The target is a bacterial Rieske domain-containing protein.

Target sequence: MTQYFQVAKTSDIPSGERKRIELNGERISIFNIDGEFFAIYDQCPHKKTAPLIRGTLNEVGVKCPNHGYRFDLKTGECDRGERFNTRVYPIKIVEGNILIGPASKCENQ

Starting nanobody, numbered sequentially along the chain: QVQLVESGGGLAQAGGSLRLSCAASGRTSDTQATAWFRQPPGKEREFVAAGSWVSGRTYYADSVKGRFTISRDNAKNTVYLQMNSLKPEDTAVYYCAAGSNYGNVRAEFFDYWGQGTQVTVSS

Predicted structure:
């Protein structure tokens, strides 16, 4: 049930960098912000074709490239309303390996 | 296995202060992320504060920013929540949570939980 998958190494994503990975058919964006890693579903819930990997970082949030909807990387919450919330993924670091666990539950899913 | 024991709860007056403690024992490698959640009477559990002790970053719910401070004493494996300028709406059972996850402020991402300590703030 609570299973983590190794998806990258921390050396693959230096501070300020990002990487998109695929896990079980899902595209997931991983952001390194000042040494802390965050994982969020790559598709913007507002504009389904807009990938968050191309988004603009603002503090611990990412703004969708199309209309600037901002998603909190810690929670998946959208600044434009709960109907646009998306899922985030827990990350563990084990000996320099990035492991991703099951996505957060989102009420709009 | 990690065990978490909260202490420091009790009765406070509005405008007062309390300091909660969360002592961790067992596999301390599983406590690199810790958080405080609270459950007000008749409401769902809500996020209060979190710390990612590898990066040193801390996070707060908007309702407590500027009033509450989370900190850790690494030598004692103890996390604190300093609660200043208390309000009646801060009345809740406060829970300590821990895990080895990065960027976690969602309750479902924390592996270990304390039993809770009651905080009551009278007007």
């Amino acid at each position: 049930m609570t299973q983590y998958f190794q998806v990258a190494k921390t050396s693959d994503i230096p501070s300020g960098e990002r990487k998109r990975i695929e896990l079980n058919g899902e595209r997931i964006s991983i952001f390194n912000i000042d040494g802390e890693f965050f994982a969020i579903y790559d598709q913007c819930p507002h504009k389904k074709t807009a990938p968050l990997i191309r988004g603009t970082l603002n503090e611990v949030g990412v703004k969708c490239p199309n209309h600037g909807y901002r998603f909190d990387l810690k929670t998946g919450e959208c600044d434009r309303g709960e109907r646009f919330n998306t899922r985030v993924y827990p990350i563990k670091i084990v000996e320099g390996n990035i492991l991703i666990g099951p996505a957060s539950k989102c009420e709009n899913q | 296995q990690v065990q978490l024991v909260e202490s420091g709860g009790g009765l406070a007056q509005a405008g007062g202060s309390l300091r909660l403690s969360c002592a961790a024992s067992g596999r301390t490698s599983d406590t690199q992320a810790t958080a405080w959640f609270r459950q007000p009477p008749g409401k769902e559990r809500e996020f209060v504060a979190a710390g990612s002790w590898v990066s040193g970053r801390t996070y707060y719910a908007d309702s407590v920013k500027g009033r509450f401070t989370i900190s850790r004493d690494n030598a004692k494996n103890t996390v604190y929540l300093q609660m200043n300028s208390l309000k009646p709406e801060d009345t809740a059972v406060y829970y300590c949570a821990a895990g080895s996850n990065y960027g976690n402020v969602r309750a479902e991402f924390f592996d270990y939980w304390g039993q809770g300590t009651q905080v009551t703030v009278s007007s």

All structures are computed, and every change in binding reflects a model's assessment of the interface rather than a measurement.

## Positions 102 and 106

The first variant has leucine in place of Tyr102 and tyrosine in place of Arg106, both in the binder's CDR3 loop. Tyr102 touches target Glu36, Ile91 and Ile93, while Arg106 hydrogen-bonds to the backbone of target Thr75 and Lys105. Predicted affinity improves, and both replacements are kept.

Leu102 contacts only Glu36. Tyr106 retains the Thr75 bond and adds contact with target Val88, a nonpolar neighbor that plausibly suits a ring.

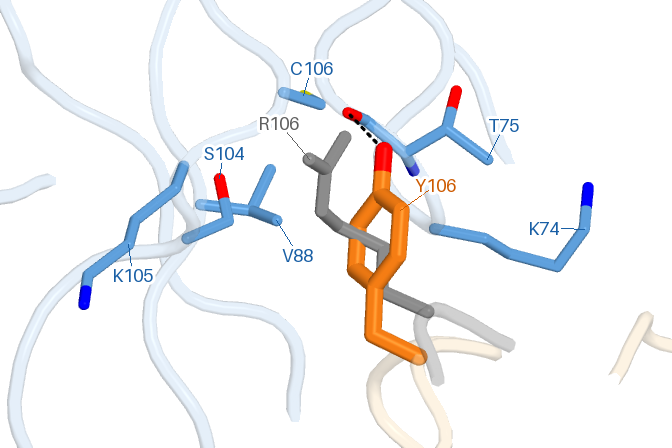
Tyrosine in place of Arg106 near target Thr75, Val88 and Ser104, with the old side chain gray, the new one orange and target residues blue. The close-ups each come from a single predicted structure, whose polar contacts are dashed; the text follows the consensus of the predictions, so the two can differ.

## Positions 102 and 104

Asparagine in place of Leu102, beside target Glu36, comes with glycine in place of Asn104, which rests on target Lys74. The variant is predicted to enhance affinity and becomes the best design so far.

Asn102 hydrogen-bonds to Glu36, Gly104 only grazes Lys74, and binder Val105 gains contact with target Thr75. The amide's bond or glycine's flexibility could be responsible.

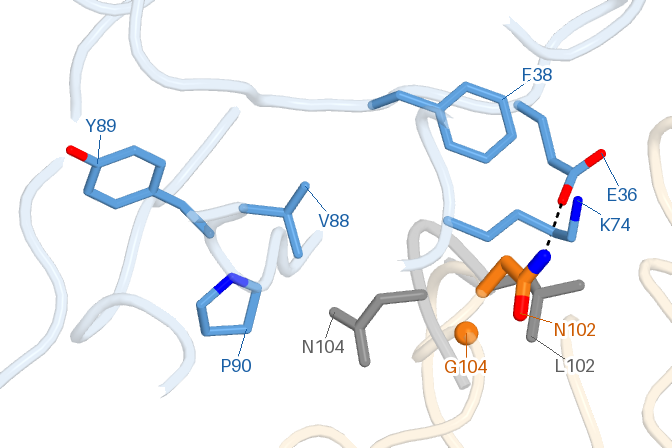
Asparagine in place of Leu102 and glycine in place of Asn104, near target Glu36, Phe38 and Lys74.

## Positions 59 and 109

This variant has alanine in place of Tyr59, a CDR2 residue touching target Glu36 and Lys74, and isoleucine in place of Phe109, which covers target Val88, Tyr89 and Pro90. In silico, it looks like a far weaker binder.

No reliable binding arrangement emerges. Both replacements remove broad aromatic surfaces, and either loss could be decisive.

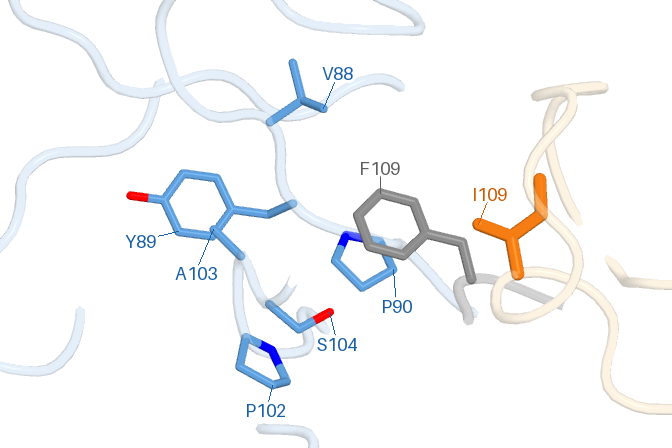
Isoleucine in place of Phe109, near target Val88, Tyr89 and Pro90.

## Positions 59 and 101

Tryptophan in place of Tyr59 accompanies histidine in place of Asn101, a CDR3 residue that hydrogen-bonds to the backbone of target Phe37. Predicted affinity falls.

His101 keeps that bond and reaches target Ile93, but binder Ser100 loses its bond to the Ile93 backbone. Trp59 still touches Lys74 without bonding to Glu36. Larger rings may disturb these polar contacts, although others form.

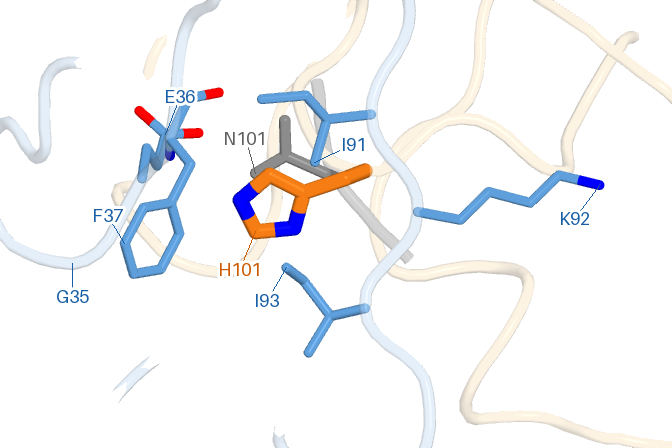
Histidine in place of Asn101, near target Phe37, Ile91 and Ile93.

## Positions 109 and 111

Here the binder has arginine in place of Phe109, over the Val88–Pro90 stretch, and serine in place of Asp111, which forms a salt bridge with target Lys92. The model marks the pair as strongly affinity-lowering.

Arg109 touches Pro90 and bonds to target Ser104 but leaves Val88 and Tyr89. Ser111 scarcely reaches Lys92. Losing both nonpolar cover and a charge pair probably explains the drop.

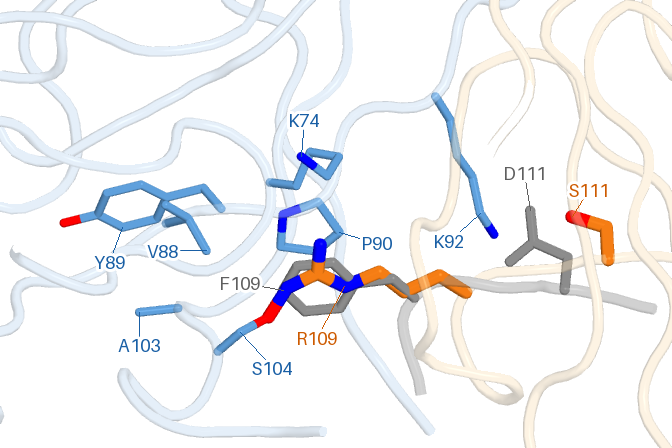
Arginine in place of Phe109 and serine in place of Asp111, near target Val88, Pro90 and Lys92.

## Positions 55 and 104

The binder takes isoleucine in place of Ser55, a CDR2 residue that touches target Asp34 and hydrogen-bonds to Glu36, and isoleucine in place of Gly104, near Lys74. Computed binding looks much poorer.

The model cannot place this variant with confidence. Isoleucine lacks serine's hydroxyl and may also restrict the loop at 104.

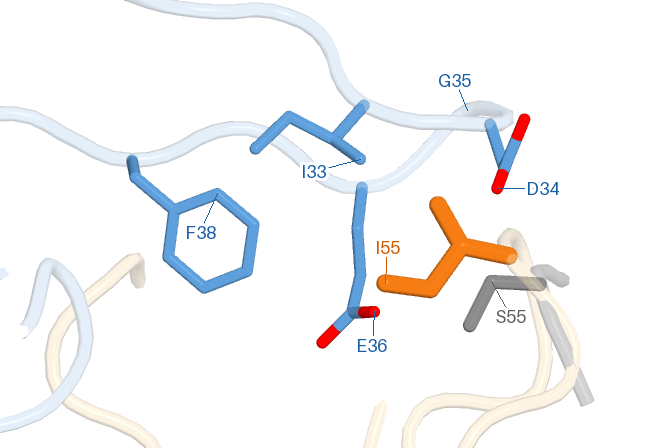
Isoleucine in place of Ser55, laid onto the earlier design's pose near target Asp34, Gly35 and Glu36.

## Positions 55 and 102

Phenylalanine in place of Ser55 is paired with isoleucine in place of Asn102. Both original residues hydrogen-bond to target Glu36. Predicted affinity drops sharply.

Phe55 lies against target Gly35, and Ile102 hardly meets Glu36. Binder Ser52 gains a bond to that carboxylate, apparently too little to compensate. Since leucine is tolerated at 102, nonpolar character there is unlikely to be the whole explanation.

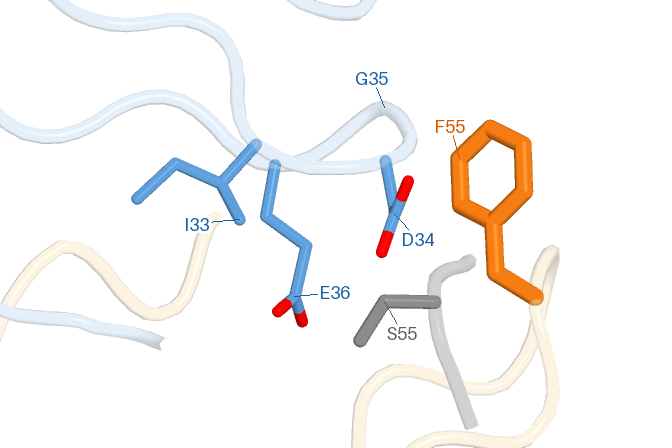
Phenylalanine in place of Ser55, near target Asp34, Gly35 and Glu36.

## Positions 55 and 105

This variant carries arginine in place of Ser55, beside target Asp34 and Glu36, and isoleucine in place of Val105, which touches target Thr75. It is predicted to lower affinity.

Ile105 keeps its contact, and Arg55 forms a salt bridge with Asp34. However, binder positions 55 and 59 both stop bonding to Glu36, suggesting that the new charge pair does not repay the disruption.

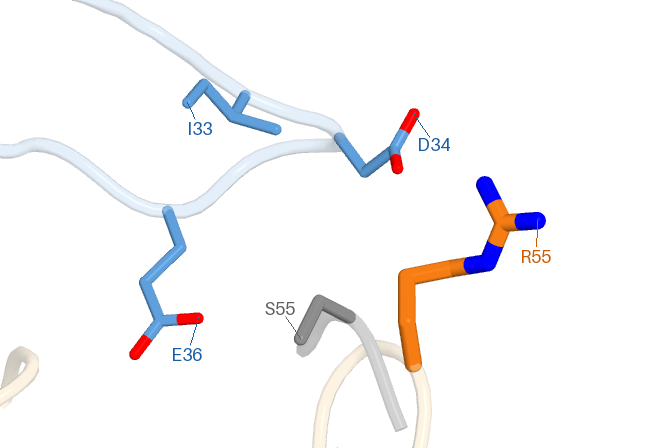
Arginine in place of Ser55, near target Asp34 and Glu36.

## Positions 102 and 110

Tyrosine in place of Asn102, a partner of target Glu36, comes with tyrosine in place of Phe110, which has no consistent target contact. In the model, this looks like a major step down.

Tyr102 touches target Glu36, Phe38 and Lys74 without the hydrogen bond, while Tyr110 still lacks a steady partner. The ring at 102 may be too bulky, though an indirect effect from 110 is possible.

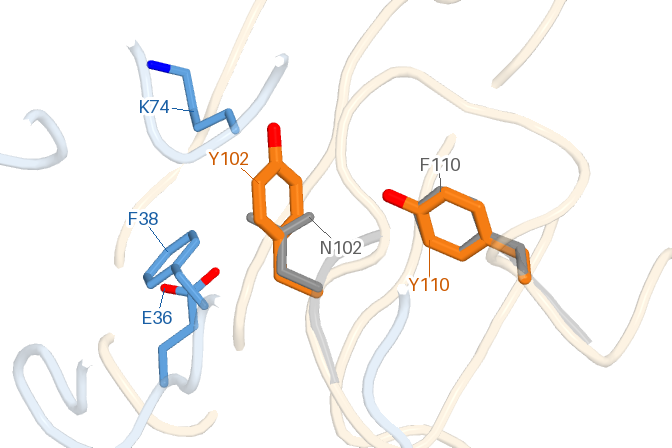
Tyrosine in place of Asn102 and of Phe110, with target Glu36, Phe38 and Lys74.

## Positions 100 and 101

The replacements are glutamate in place of Ser100 and tyrosine in place of Asn101. These CDR3 residues hydrogen-bond to the backbone of target Ile93 and Phe37, respectively. Predicted affinity worsens greatly.

The binder shifts, both bonds disappear, and several CDR2 contacts go too. The larger side chains probably cannot sit as close to these target strands.

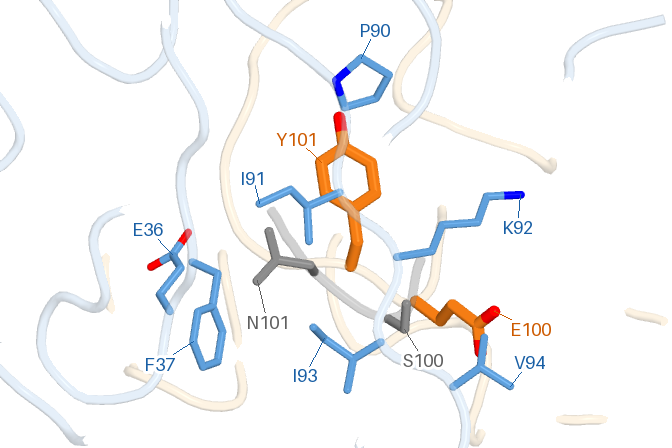
Glutamate in place of Ser100 and tyrosine in place of Asn101, near target Phe37, Ile91 and Ile93.

## Positions 101 and 106

Tyrosine in place of Asn101, which touches target Phe37 and Ile91, is combined with arginine in place of Tyr106, which contacts target Thr75, Val88 and Ser104. The prediction classes the variant as strongly affinity-lowering.

Tyr101 keeps the Phe37 backbone bond but packs against Ile91 and Lys92. Arg106 preserves the tyrosine's contacts. Several CDR2 contacts vanish, yet the contacts do not clearly explain so large a decline.

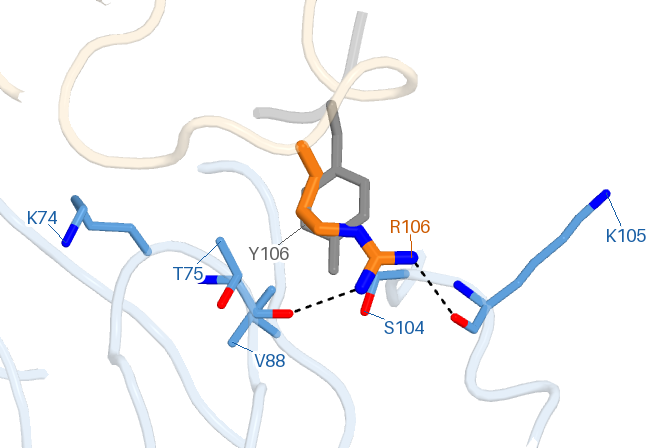
Arginine in place of Tyr106, near target Thr75, Val88 and Lys105.

## Positions 106 and 111

Arginine in place of Tyr106, over target Thr75 and Val88, now accompanies tyrosine in place of Asp111, the partner of target Lys92. In silico, binding looks far weaker.

Arg106 loses Val88, Tyr111 only brushes target Tyr4, and binder Ser100 releases Ile93. As with serine at 111, the missing salt bridge is a likely contributor.

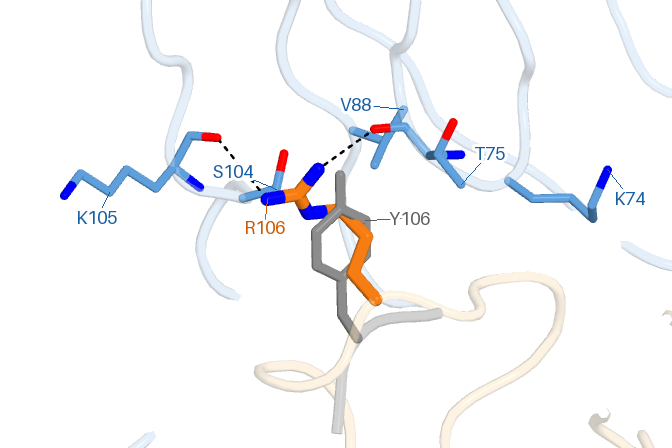
Arginine in place of Tyr106, with target Thr75, Val88 and Ser104.

## Positions 104 and 109

The binder has aspartate in place of Gly104, which grazes target Lys74, and methionine in place of Phe109, which covers Val88 through Pro90. Predicted affinity falls steeply.

No dependable complex is obtained, despite the potential attraction between aspartate and lysine. Flexible methionine may be a poor substitute for a flat ring.

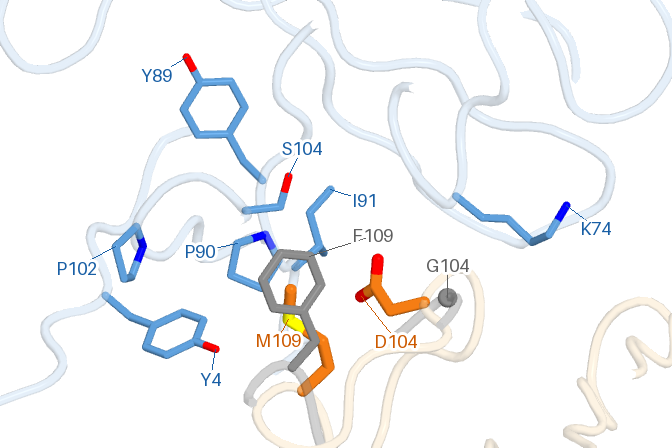
Aspartate in place of Gly104 and methionine in place of Phe109, near target Lys74, Tyr89 and Pro90.

## Positions 100 and 106

Arginine in place of Ser100, against target Ile93, comes with glycine in place of Tyr106, against target Thr75 and Val88. The variant is predicted to reduce affinity severely.

Its position on the target is uncertain. Crowding at 100 and an empty space at 106 are both plausible causes.

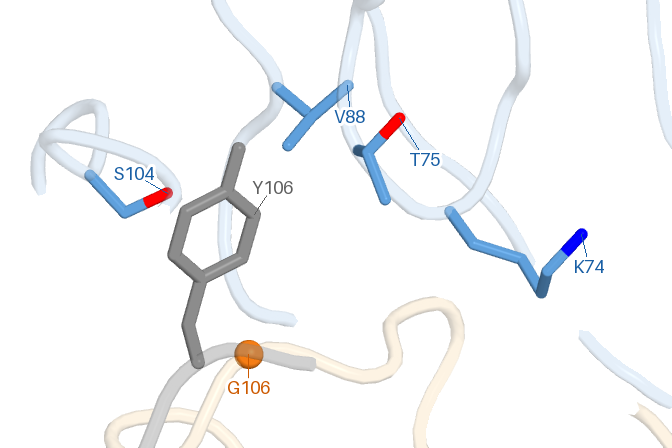
Glycine in place of Tyr106, near target Thr75, Val88 and Ser104.

## Positions 100 and 109

This variant has asparagine in place of Ser100, which bonds to the target's Ile93 backbone, and leucine in place of Phe109, on the Val88–Pro90 stretch. It looks like a much poorer binder in the model.

No convincing placement results. Both replacements preserve general polarity, so shape probably matters at one or both sites.

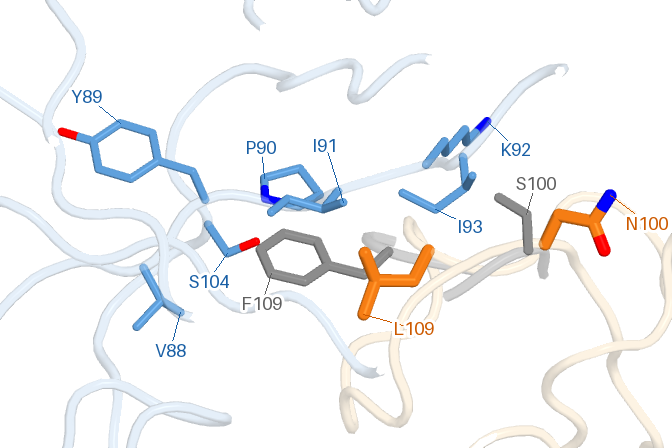
Asparagine in place of Ser100 and leucine in place of Phe109, near target Val88, Pro90 and Ile93.

## Positions 102 and 111

Valine in place of Asn102, which bonds to target Glu36, is paired with glutamate in place of Asp111, which pairs with target Lys92. Predicted affinity rises, making this the best design so far.

Val102 rests on Glu36 without a hydrogen bond, so that bond appears dispensable. Glu111 keeps the salt bridge, and binder Val105 trades Thr75 for packing and a backbone bond with Lys74. Valine's compactness or glutamate's reach may help.

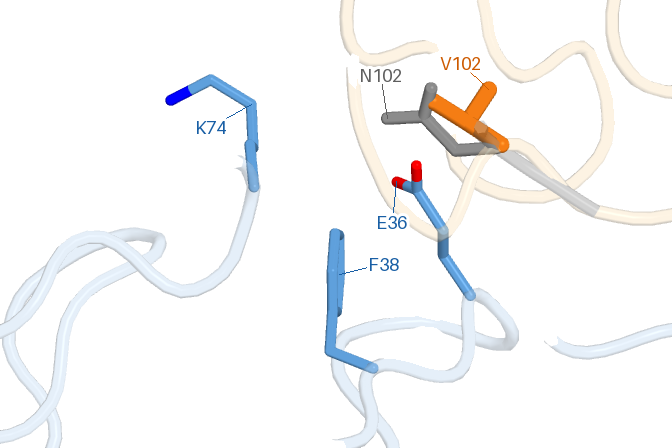
Valine in place of Asn102, near target Glu36, Phe38 and Lys74.

## Positions 59 and 103

The binder takes valine in place of Tyr59, which touches target Glu36 and Lys74, and leucine in place of Gly103, a CDR3 residue skimming target Glu36, Phe37, Phe38 and Lys74. The pair is predicted to be strongly affinity-lowering.

The model finds no trustworthy fit. Valine lacks tyrosine's reach and hydroxyl, and leucine probably has little room at 103.

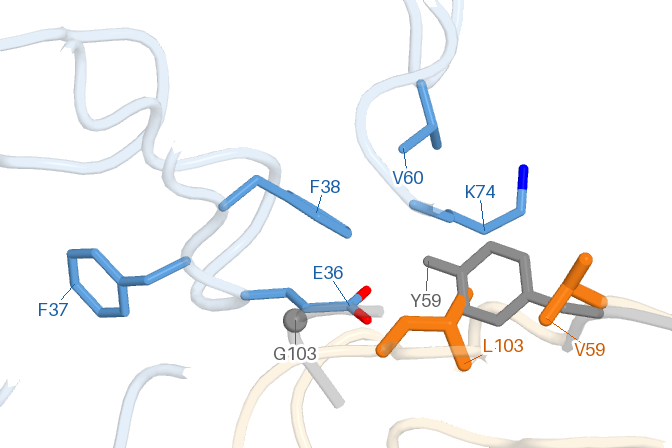
Valine in place of Tyr59 and leucine in place of Gly103, laid onto the earlier design's pose near target Glu36, Phe38 and Lys74.

## What the predictions favor

The best design overall carries Val102, Gly104, Tyr106 and Glu111. Its interface is confidently modelled, and it is predicted to bind far better than the starting nanobody.

Final sequence: QVQLVESGGGLAQAGGSLRLSCAASGRTSDTQATAWFRQPPGKEREFVAAGSWVSGRTYYADSVKGRFTISRDNAKNTVYLQMNSLKPEDTAVYYCAAGSNVGGVYAEFFEYWGQGTQVTVSS

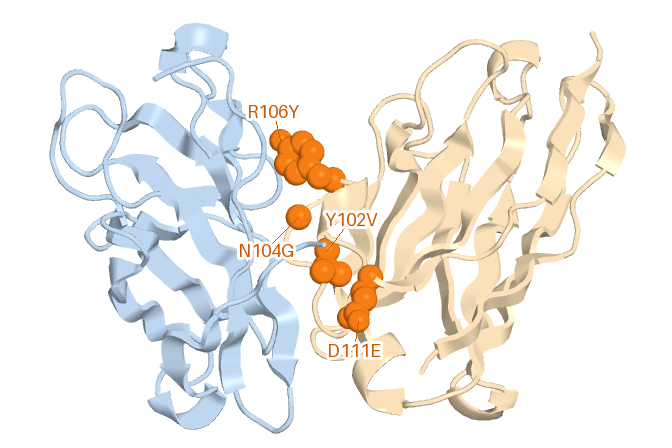
The whole final complex, with the target pale blue, the binder pale orange and side chains that differ from the start as orange spheres.

Because replacements come in pairs, individual preferences remain inferences. In CDR2, the predictions favor hydroxyl groups at Ser55 and Tyr59 for target Glu36. In CDR3, they favor small polar residues, Ser100 and Asn101, against the backbone of target Ile93 and Phe37, followed by a compact residue at 102 and glycines at 103 and 104. Aromatic Tyr106 and Phe109 cover the surface around target Thr75 and Val88 through Pro90, and an acidic residue at 111 pairs with target Lys92.

The changes to avoid, on these predictions, are added bulk at binder positions 55 and 100 through 104, removal of the rings at 59, 106 or 109, and loss of the negative charge at 111.